# Nanobody substitutions against a ParE-like toxin

A binder at this site has to satisfy two kinds of chemistry: a strand with backbone groups available for hydrogen bonding, and helices where aromatic and aliphatic side chains lie among charged ones. Covering the greasy parts risks cutting the polar ones off from water. The target is a ParE-like toxin from a Lacibacter type II ParDE toxin-antitoxin system, and the binder is a 125-residue nanobody. All structures and outcomes here are model predictions, plausible but untested by experiment.

Target sequence: MAFKLIVRSDVWTDVESAVDWYDHEVSGLGQRFFHSFEESAKKIVQNPYHYSFITKNVRRCPIKRFPYSILYITEESNIFILAVINRRRSNAYIRKRVK

Starting nanobody: QVQLVESGGGSVQAGGSLRLSCAASGSTSSIYAMGWFRQAPGKEREGVAALSSDGIIIYYADSVKGRFTVSLDNAKNTVYLQMNSLKPEDTALYYCAAVTRSFVYFYRAGSYDYWGQGTQVTVSA

Numbering runs sequentially along each chain, without an antibody scheme. At the start, the nanobody's CDR2 pairs with the target strand from Lys4 to Val7, while CDR3 lies against the helical surface bearing Trp12, Glu16, Val19 and Phe34. Each round makes substitutions in the nanobody and compares the result with the parent sequence, the best design up to that point.

## Round 1: Ile57Ser/Ser102Ala

Ile57 in CDR2 grazes target Leu5, Val7, Trp12 and Glu38, and Ser102 in CDR3 grazes target Phe34, His35 and Glu38. With serine and alanine in their places, the modelled interaction gets far weaker, and the parent sequence stays. The model cannot place this variant reliably. Ile57 may shelter more hydrophobic surface than its light contacts suggest, but either substitution could be responsible.

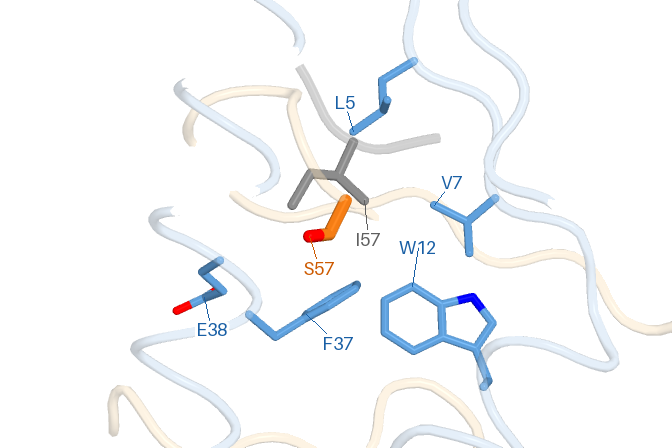
Ile57Ser near target Leu5, Val7, Trp12 and Glu38, with the old side chain gray, the new one orange and target residues blue. Here and below, any dashes link polar atoms that lie close in one sampled model; the text counts only contacts that most of the models share.

## Round 2: Ile57Glu/Tyr59Ser

Ile57 now changes along with CDR2's Tyr59, which rests against target Ser9 and Trp12. Again the modelled interaction is far weaker, with no trustworthy pose, and the pair is dropped. Both substitutions remove hydrophobic bulk near Trp12, and the new carboxylate may also be repelled by target Glu38.

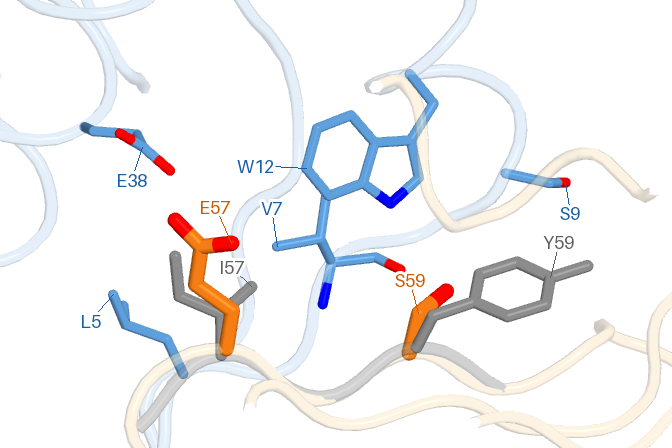
Ile57Glu/Tyr59Ser laid onto the earlier design's pose, with target Val7, Ser9, Trp12 and Glu38.

## Round 3: Phe106Trp/Tyr107Gln

Both CDR3 rings lean on target Trp12, and Tyr107 also hydrogen-bonds to Glu16. The modelled interaction gets stronger, making this variant the parent sequence.

Trp106 keeps the Trp12 contact, while Gln107 only brushes target Ser9, Thr13 and Glu16. Nearby, binder Val104 gains a backbone hydrogen bond to Trp12 and contacts with target Val19 and Phe34, as binder Phe103 loses its close fit with Phe34. Redistributing aromatic bulk may let the loop seat better, though neither substitution can take the credit alone.

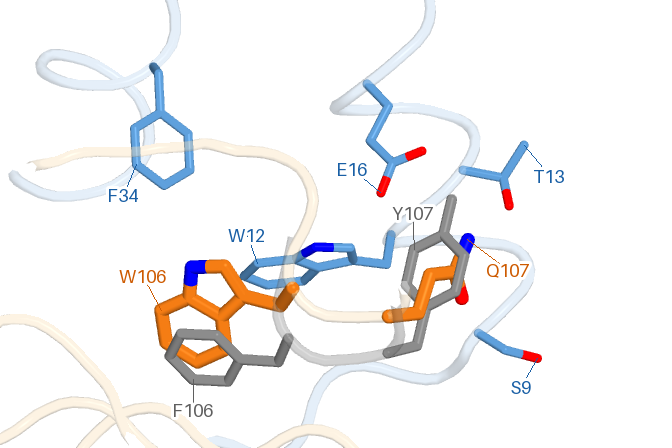
Phe106Trp/Tyr107Gln beside target Ser9, Trp12, Thr13, Glu16 and Phe34.

## Round 4: Val104Pro

Val104 in CDR3 touches target Glu16, Val19 and Phe34, and its backbone hydrogen-bonds to Trp12. Proline makes the modelled interaction far stronger and is carried forward.

Pro104 retains all of these contacts except Glu16, and binder Ser102 gains a hydrogen bond to target Glu38. Proline has no backbone NH, but its carbonyl can still accept a hydrogen bond. Its ring probably holds the loop in a shape suited to the site while offering a compact nonpolar face to Val19 and Phe34.

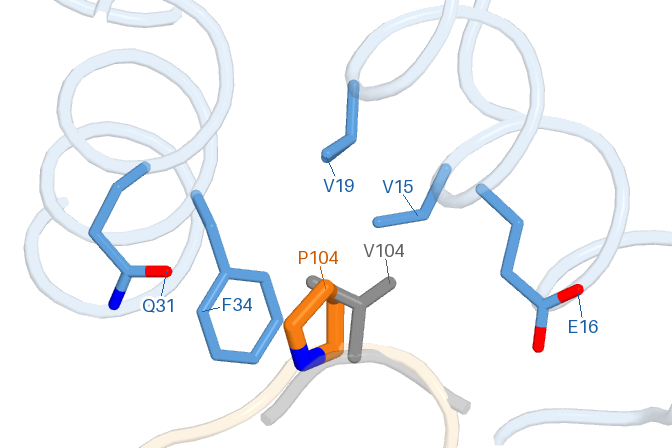
Val104Pro among target Val15, Glu16, Val19, Gln31 and Phe34.

## Round 5: Ile56Arg

Ile56 in CDR2 pairs its backbone with target Leu5 and sets its side chain against Val45. The modelled interaction becomes far weaker with arginine, so isoleucine stays.

Arg56 keeps both contacts, and binder Tyr60 even gains a backbone bond to target Val7, but binder Ile57 and Gln107 slip off Trp12. The contacts explain the size of the loss only partly. A long, charged side chain may suit the nonpolar Val45 patch less well than a branched one that favors strand geometry.

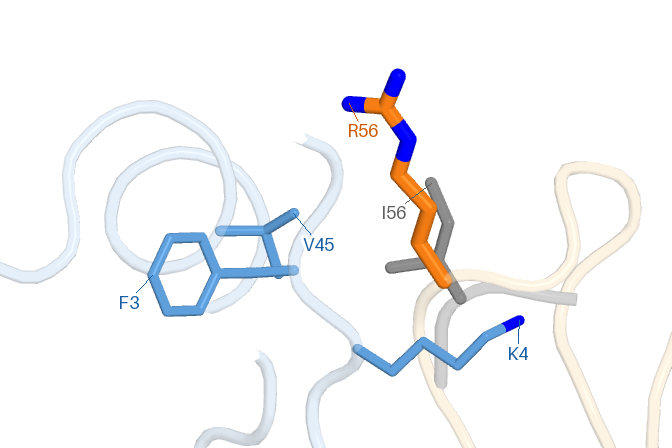
Ile56Arg beside target Phe3, Lys4 and Val45.

## Round 6: Tyr105Phe

Tyr105 in CDR3 lies across target Glu16 and Asp20 and hydrogen-bonds to Asp20. Removing its hydroxyl weakens the modelled interaction, and the parent sequence is unchanged. Phe105 still covers both acidic residues and adds target Val19, but the hydrogen bond is gone. A ring laid over carboxylates seems to do better when it offers them a donor.

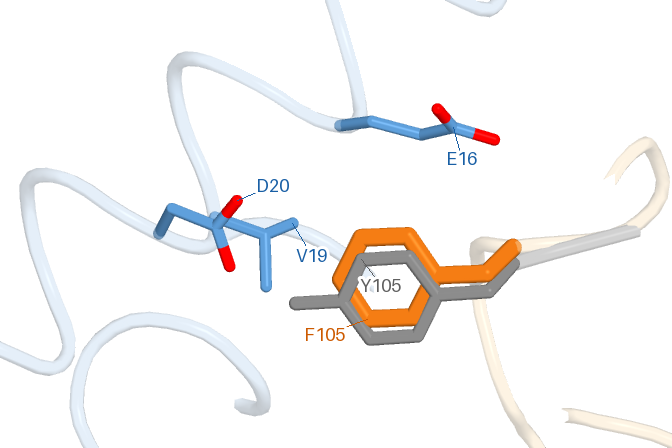
Tyr105Phe with target Glu16, Val19 and Asp20.

## Round 7: Pro104Gly/Tyr105Phe

The same substitution of Tyr105, the partner of target Asp20, is combined with glycine in place of Pro104, which contacts target Trp12, Val19 and Phe34. This time the modelled interaction is far weaker, and neither is kept.

Gly104 merely skims Phe34 and loses the Trp12 hydrogen bond, while Phe105 now lies against target Val15, Glu16, Val19 and Phe34. Since Tyr105Phe alone costs less, glycine probably adds damage by loosening the loop and vacating the hydrophobic patch.

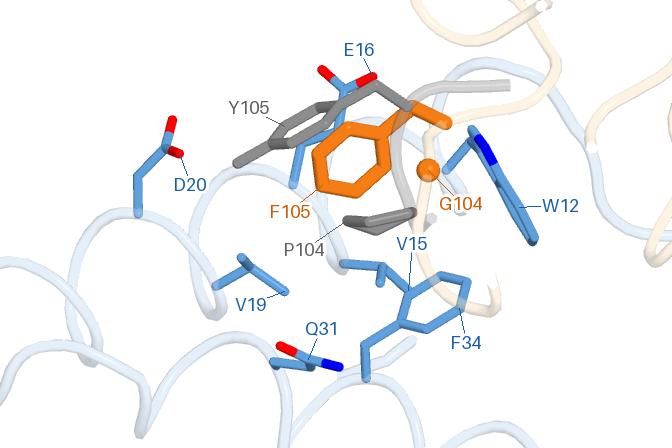
Pro104Gly/Tyr105Phe with target Trp12, Val15, Glu16, Val19, Asp20 and Phe34.

## Round 8: Ile58Gly/Trp106Gly

Ile58 in CDR2 touches target Lys4 and pairs its backbone with Leu5 and Val7, while Trp106 sits against target Trp12. Stripping both side chains leaves a much weaker modelled interaction, and the variant is set aside.

Gly58 keeps the backbone bonds but loses Lys4, and Gly106 hardly reaches Trp12. Binder Gly55 and Ile56 also lose their hydrogen bonds to the target strand. Lost surface and added flexibility are both plausible causes.

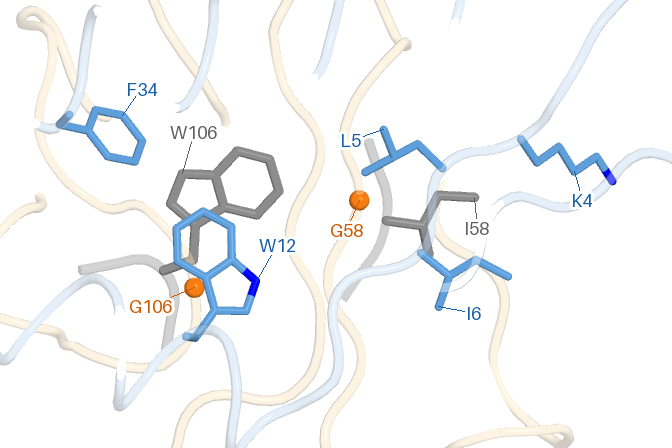
Ile58Gly/Trp106Gly with target Lys4, Leu5, Ile6, Trp12 and Phe34.

## Round 9: Ile58Val/Pro104Tyr

Ile58, on the target strand, is shortened, and Pro104, against target Trp12, Val19 and Phe34, is enlarged. The parent sequence holds, as the modelled interaction gets far weaker.

Val58 preserves the strand pairing and touches target Ile6 instead of Lys4. Tyr104 reaches target Val19, Gln31 and Phe34 but lacks the backbone bond to Trp12. The bulky ring is the likelier culprit, although this pair does not isolate it.

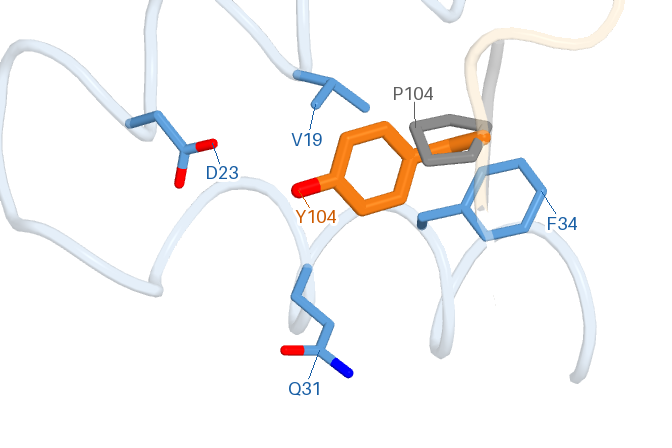
Pro104Tyr near target Val19, Asp23, Gln31 and Phe34.

## Round 10: Tyr59Glu

In the current parent sequence, Tyr59 rests on target Ser9. Glutamate here gives a far weaker modelled interaction and is not retained.

Glu59 touches and hydrogen-bonds to target Trp12, but binder Gln107 loses its contacts with Trp12 and Thr13, and binder Arg108 loses its salt bridge to Glu16. One hydrogen bond probably cannot repay the cost of drawing a carboxylate out of water and unsettling CDR3.

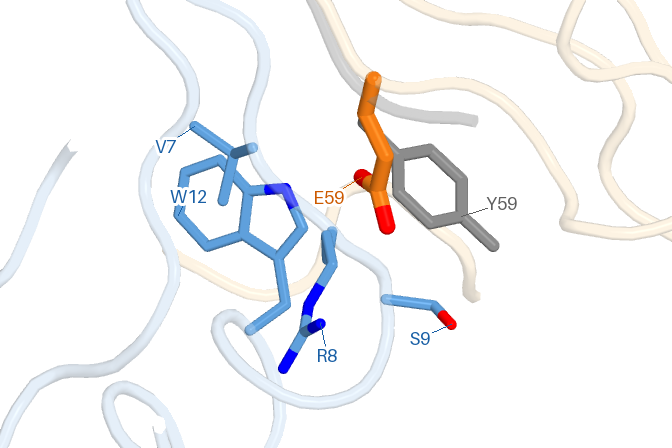
Tyr59Glu beside target Val7, Arg8, Ser9 and Trp12.

## Round 11: Ile56Arg/Tyr105Arg

Arginines replace Ile56, which meets target Leu5 and Val45, and Tyr105, which covers target Glu16 and Asp20. The modelled interaction weakens greatly, so the parent sequence stands.

Arg105 forms a salt bridge with Asp20 but gives up the ring's broad contact. Arg56 keeps its position's contacts, while binder Ile57 again leaves Trp12. Ile56Arg is already very costly alone, so the result shows only that the salt bridge does not rescue it.

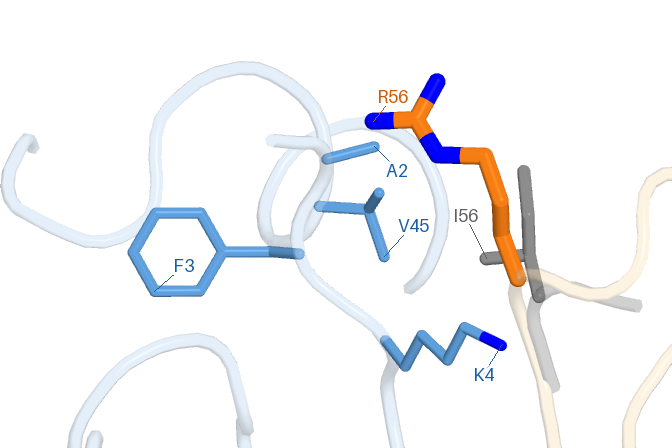
Ile56Arg with target Ala2, Phe3, Lys4 and Val45.

## Round 12: Ile56Val/Pro104Gly

Ile56 loses one carbon beside target Val45, and Pro104 loses the ring that meets target Val19 and Phe34. A far weaker modelled interaction results, and both substitutions are discarded.

Val56 reproduces the isoleucine's contacts, whereas Gly104 only grazes target Trp12 and Phe34. As in round 7, binder Ile57 leaves Trp12 and binder Ser102 loses its bond to Glu38. The repeated pattern points toward the shared glycine.

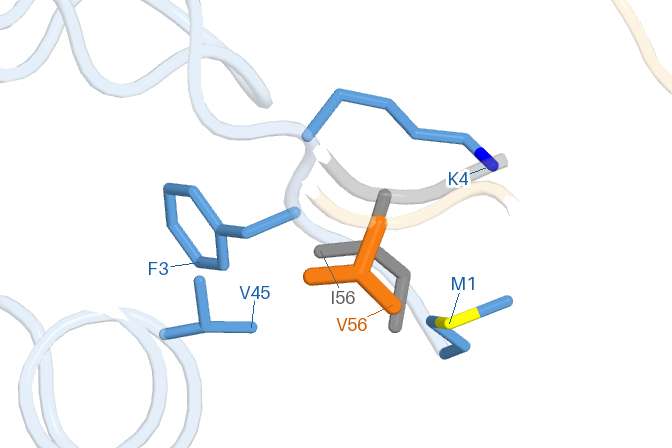
Ile56Val with target Met1, Phe3, Lys4 and Val45.

## Round 13: Ser102Pro/Pro104Asn

Ser102 hydrogen-bonds to target Glu38, and Pro104 holds target Trp12, Val19 and Phe34. Shifting the proline two places earlier and putting asparagine at 104 makes the modelled interaction far weaker, and the parent sequence remains.

Pro102 finds no lasting partner. Asn104 touches Val19 and Phe34 with a polar side chain and lacks the Trp12 bond. Proline's benefit probably depends on its exact place in the loop.

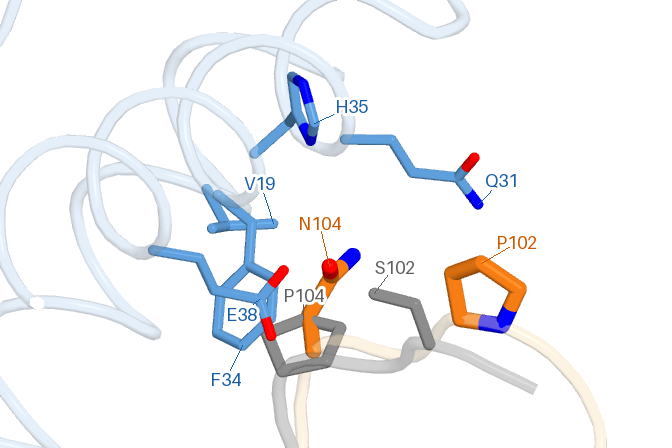
Ser102Pro/Pro104Asn with target Val19, Gln31, Phe34, His35 and Glu38.

## Round 14: Tyr59Ile/Phe103Asn

Tyr59 lies against target Ser9, and Phe103 in CDR3 makes only glancing contact with target Phe34. With this pair the modelled interaction gets stronger, and the variant becomes the parent sequence.

Ile59 nestles against target Val7 and Trp12, and binder framework residue Tyr60 gains backbone hydrogen bonds to Val7 and Ser9, extending the strand pairing. Asn103 remains peripheral, and binder Ser102 loses its bond to Glu38. A branched, nonpolar side chain at 59 plausibly suits both the strand and its neighbors, but the two substitutions are not tested separately.

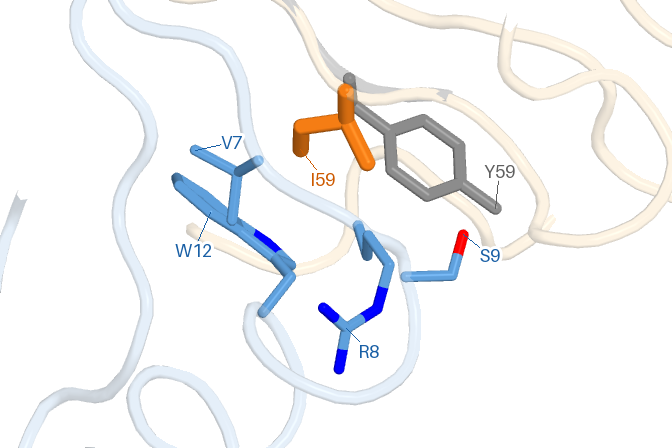
Tyr59Ile beside target Val7, Arg8, Ser9 and Trp12.

## Round 15: Gly55Thr/Arg108Asp

The backbone of Gly55 in CDR2 hydrogen-bonds to target Lys4, and Arg108 in CDR3 forms a salt bridge with target Glu16. The modelled interaction gets weaker, and the pair is left behind.

Thr55 only brushes Lys4, and Asp108 has no stable contact, although binder Asp62 gains bonds to the target backbone at Ser9 and Asp10. Threonine may not tolerate the glycine's backbone shape, and the acidic helix may repel aspartate.

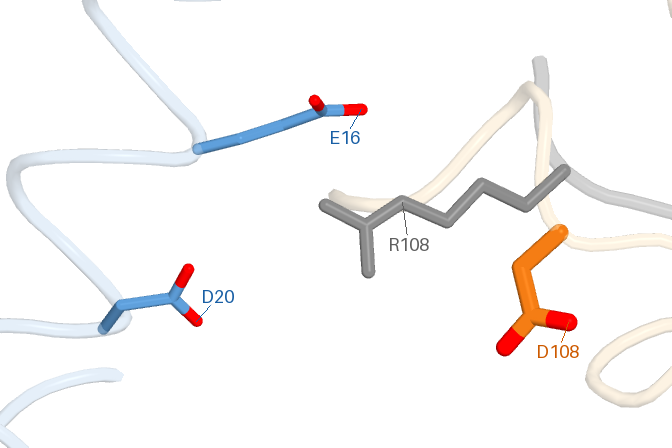
Arg108Asp with target Glu16 and Asp20.

## Round 16: Ile58Val/Arg108Tyr

Ile58 now touches target Lys4 and Ile6 while pairing with Leu5 and Val7, and Arg108 bridges to target Glu16. The modelled interaction is about the same, so the parent sequence is kept.

Val58 maintains the backbone pairing without the side-chain contacts. Tyr108 lies against Glu16 and hydrogen-bonds to it, and binder Gln107 bonds to Glu16 too. Neutral donors may be able to stand in for the salt bridge, though the two substitutions could be offsetting each other.

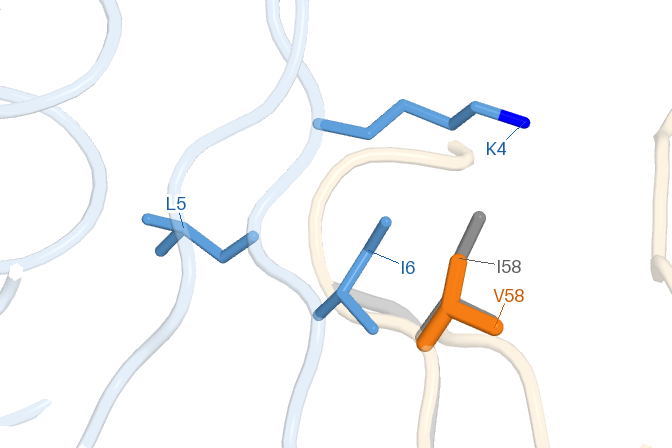
Ile58Val with target Lys4, Leu5 and Ile6.

## The resulting design

The best design comes from round 14 and carries Tyr59Ile/Phe103Asn/Val104Pro/Phe106Trp/Tyr107Gln. Its modelled interaction is far stronger than that of the starting nanobody, and its interface is predicted with confidence.

Final sequence: QVQLVESGGGSVQAGGSLRLSCAASGSTSSIYAMGWFRQAPGKEREGVAALSSDGIIIIYADSVKGRFTVSLDNAKNTVYLQMNSLKPEDTALYYCAAVTRSNPYWQRAGSYDYWGQGTQVTVSA

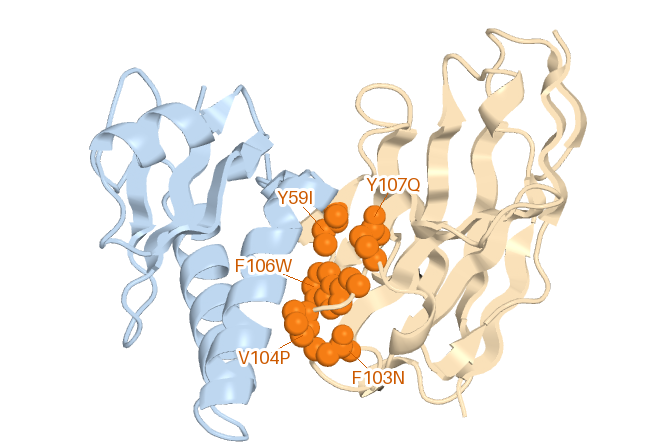
The whole final complex, with the target pale blue, the binder pale orange and side chains that differ from the start as orange spheres.

## What this target wants from a binder

The predictions favor a binder strand, from Gly55 to Tyr60, that hydrogen-bonds along the target from Lys4 to Ser9. Branched hydrophobic side chains suit positions 56 to 59, where isoleucines cover target Val45, Leu5, Ile6, Val7 and Trp12. Valine appears tolerable at 58.

In CDR3, the clearest predicted gain is proline at 104, against target Val19 and Phe34 with its backbone bonded to Trp12. Tyrosine at 105 supplies a ring and a donor for target Asp20. The favored design also has a large aromatic at 106 against target Trp12 and Phe34, glutamine at 107 bonding to Ser9, and a donor for Glu16 at 108, either arginine or possibly tyrosine.

The predictions disfavor arginine at 56, glutamate at 59 and loss of the hydroxyl at 105. On the less direct evidence of paired substitutions, they also argue against polar residues at 57, glycine at 58 or 106, threonine at 55, an acid at 108, and replacing Pro104. A new hydrogen bond or salt bridge does not ensure a stronger modelled interaction, particularly when the packing around target Trp12 is disturbed.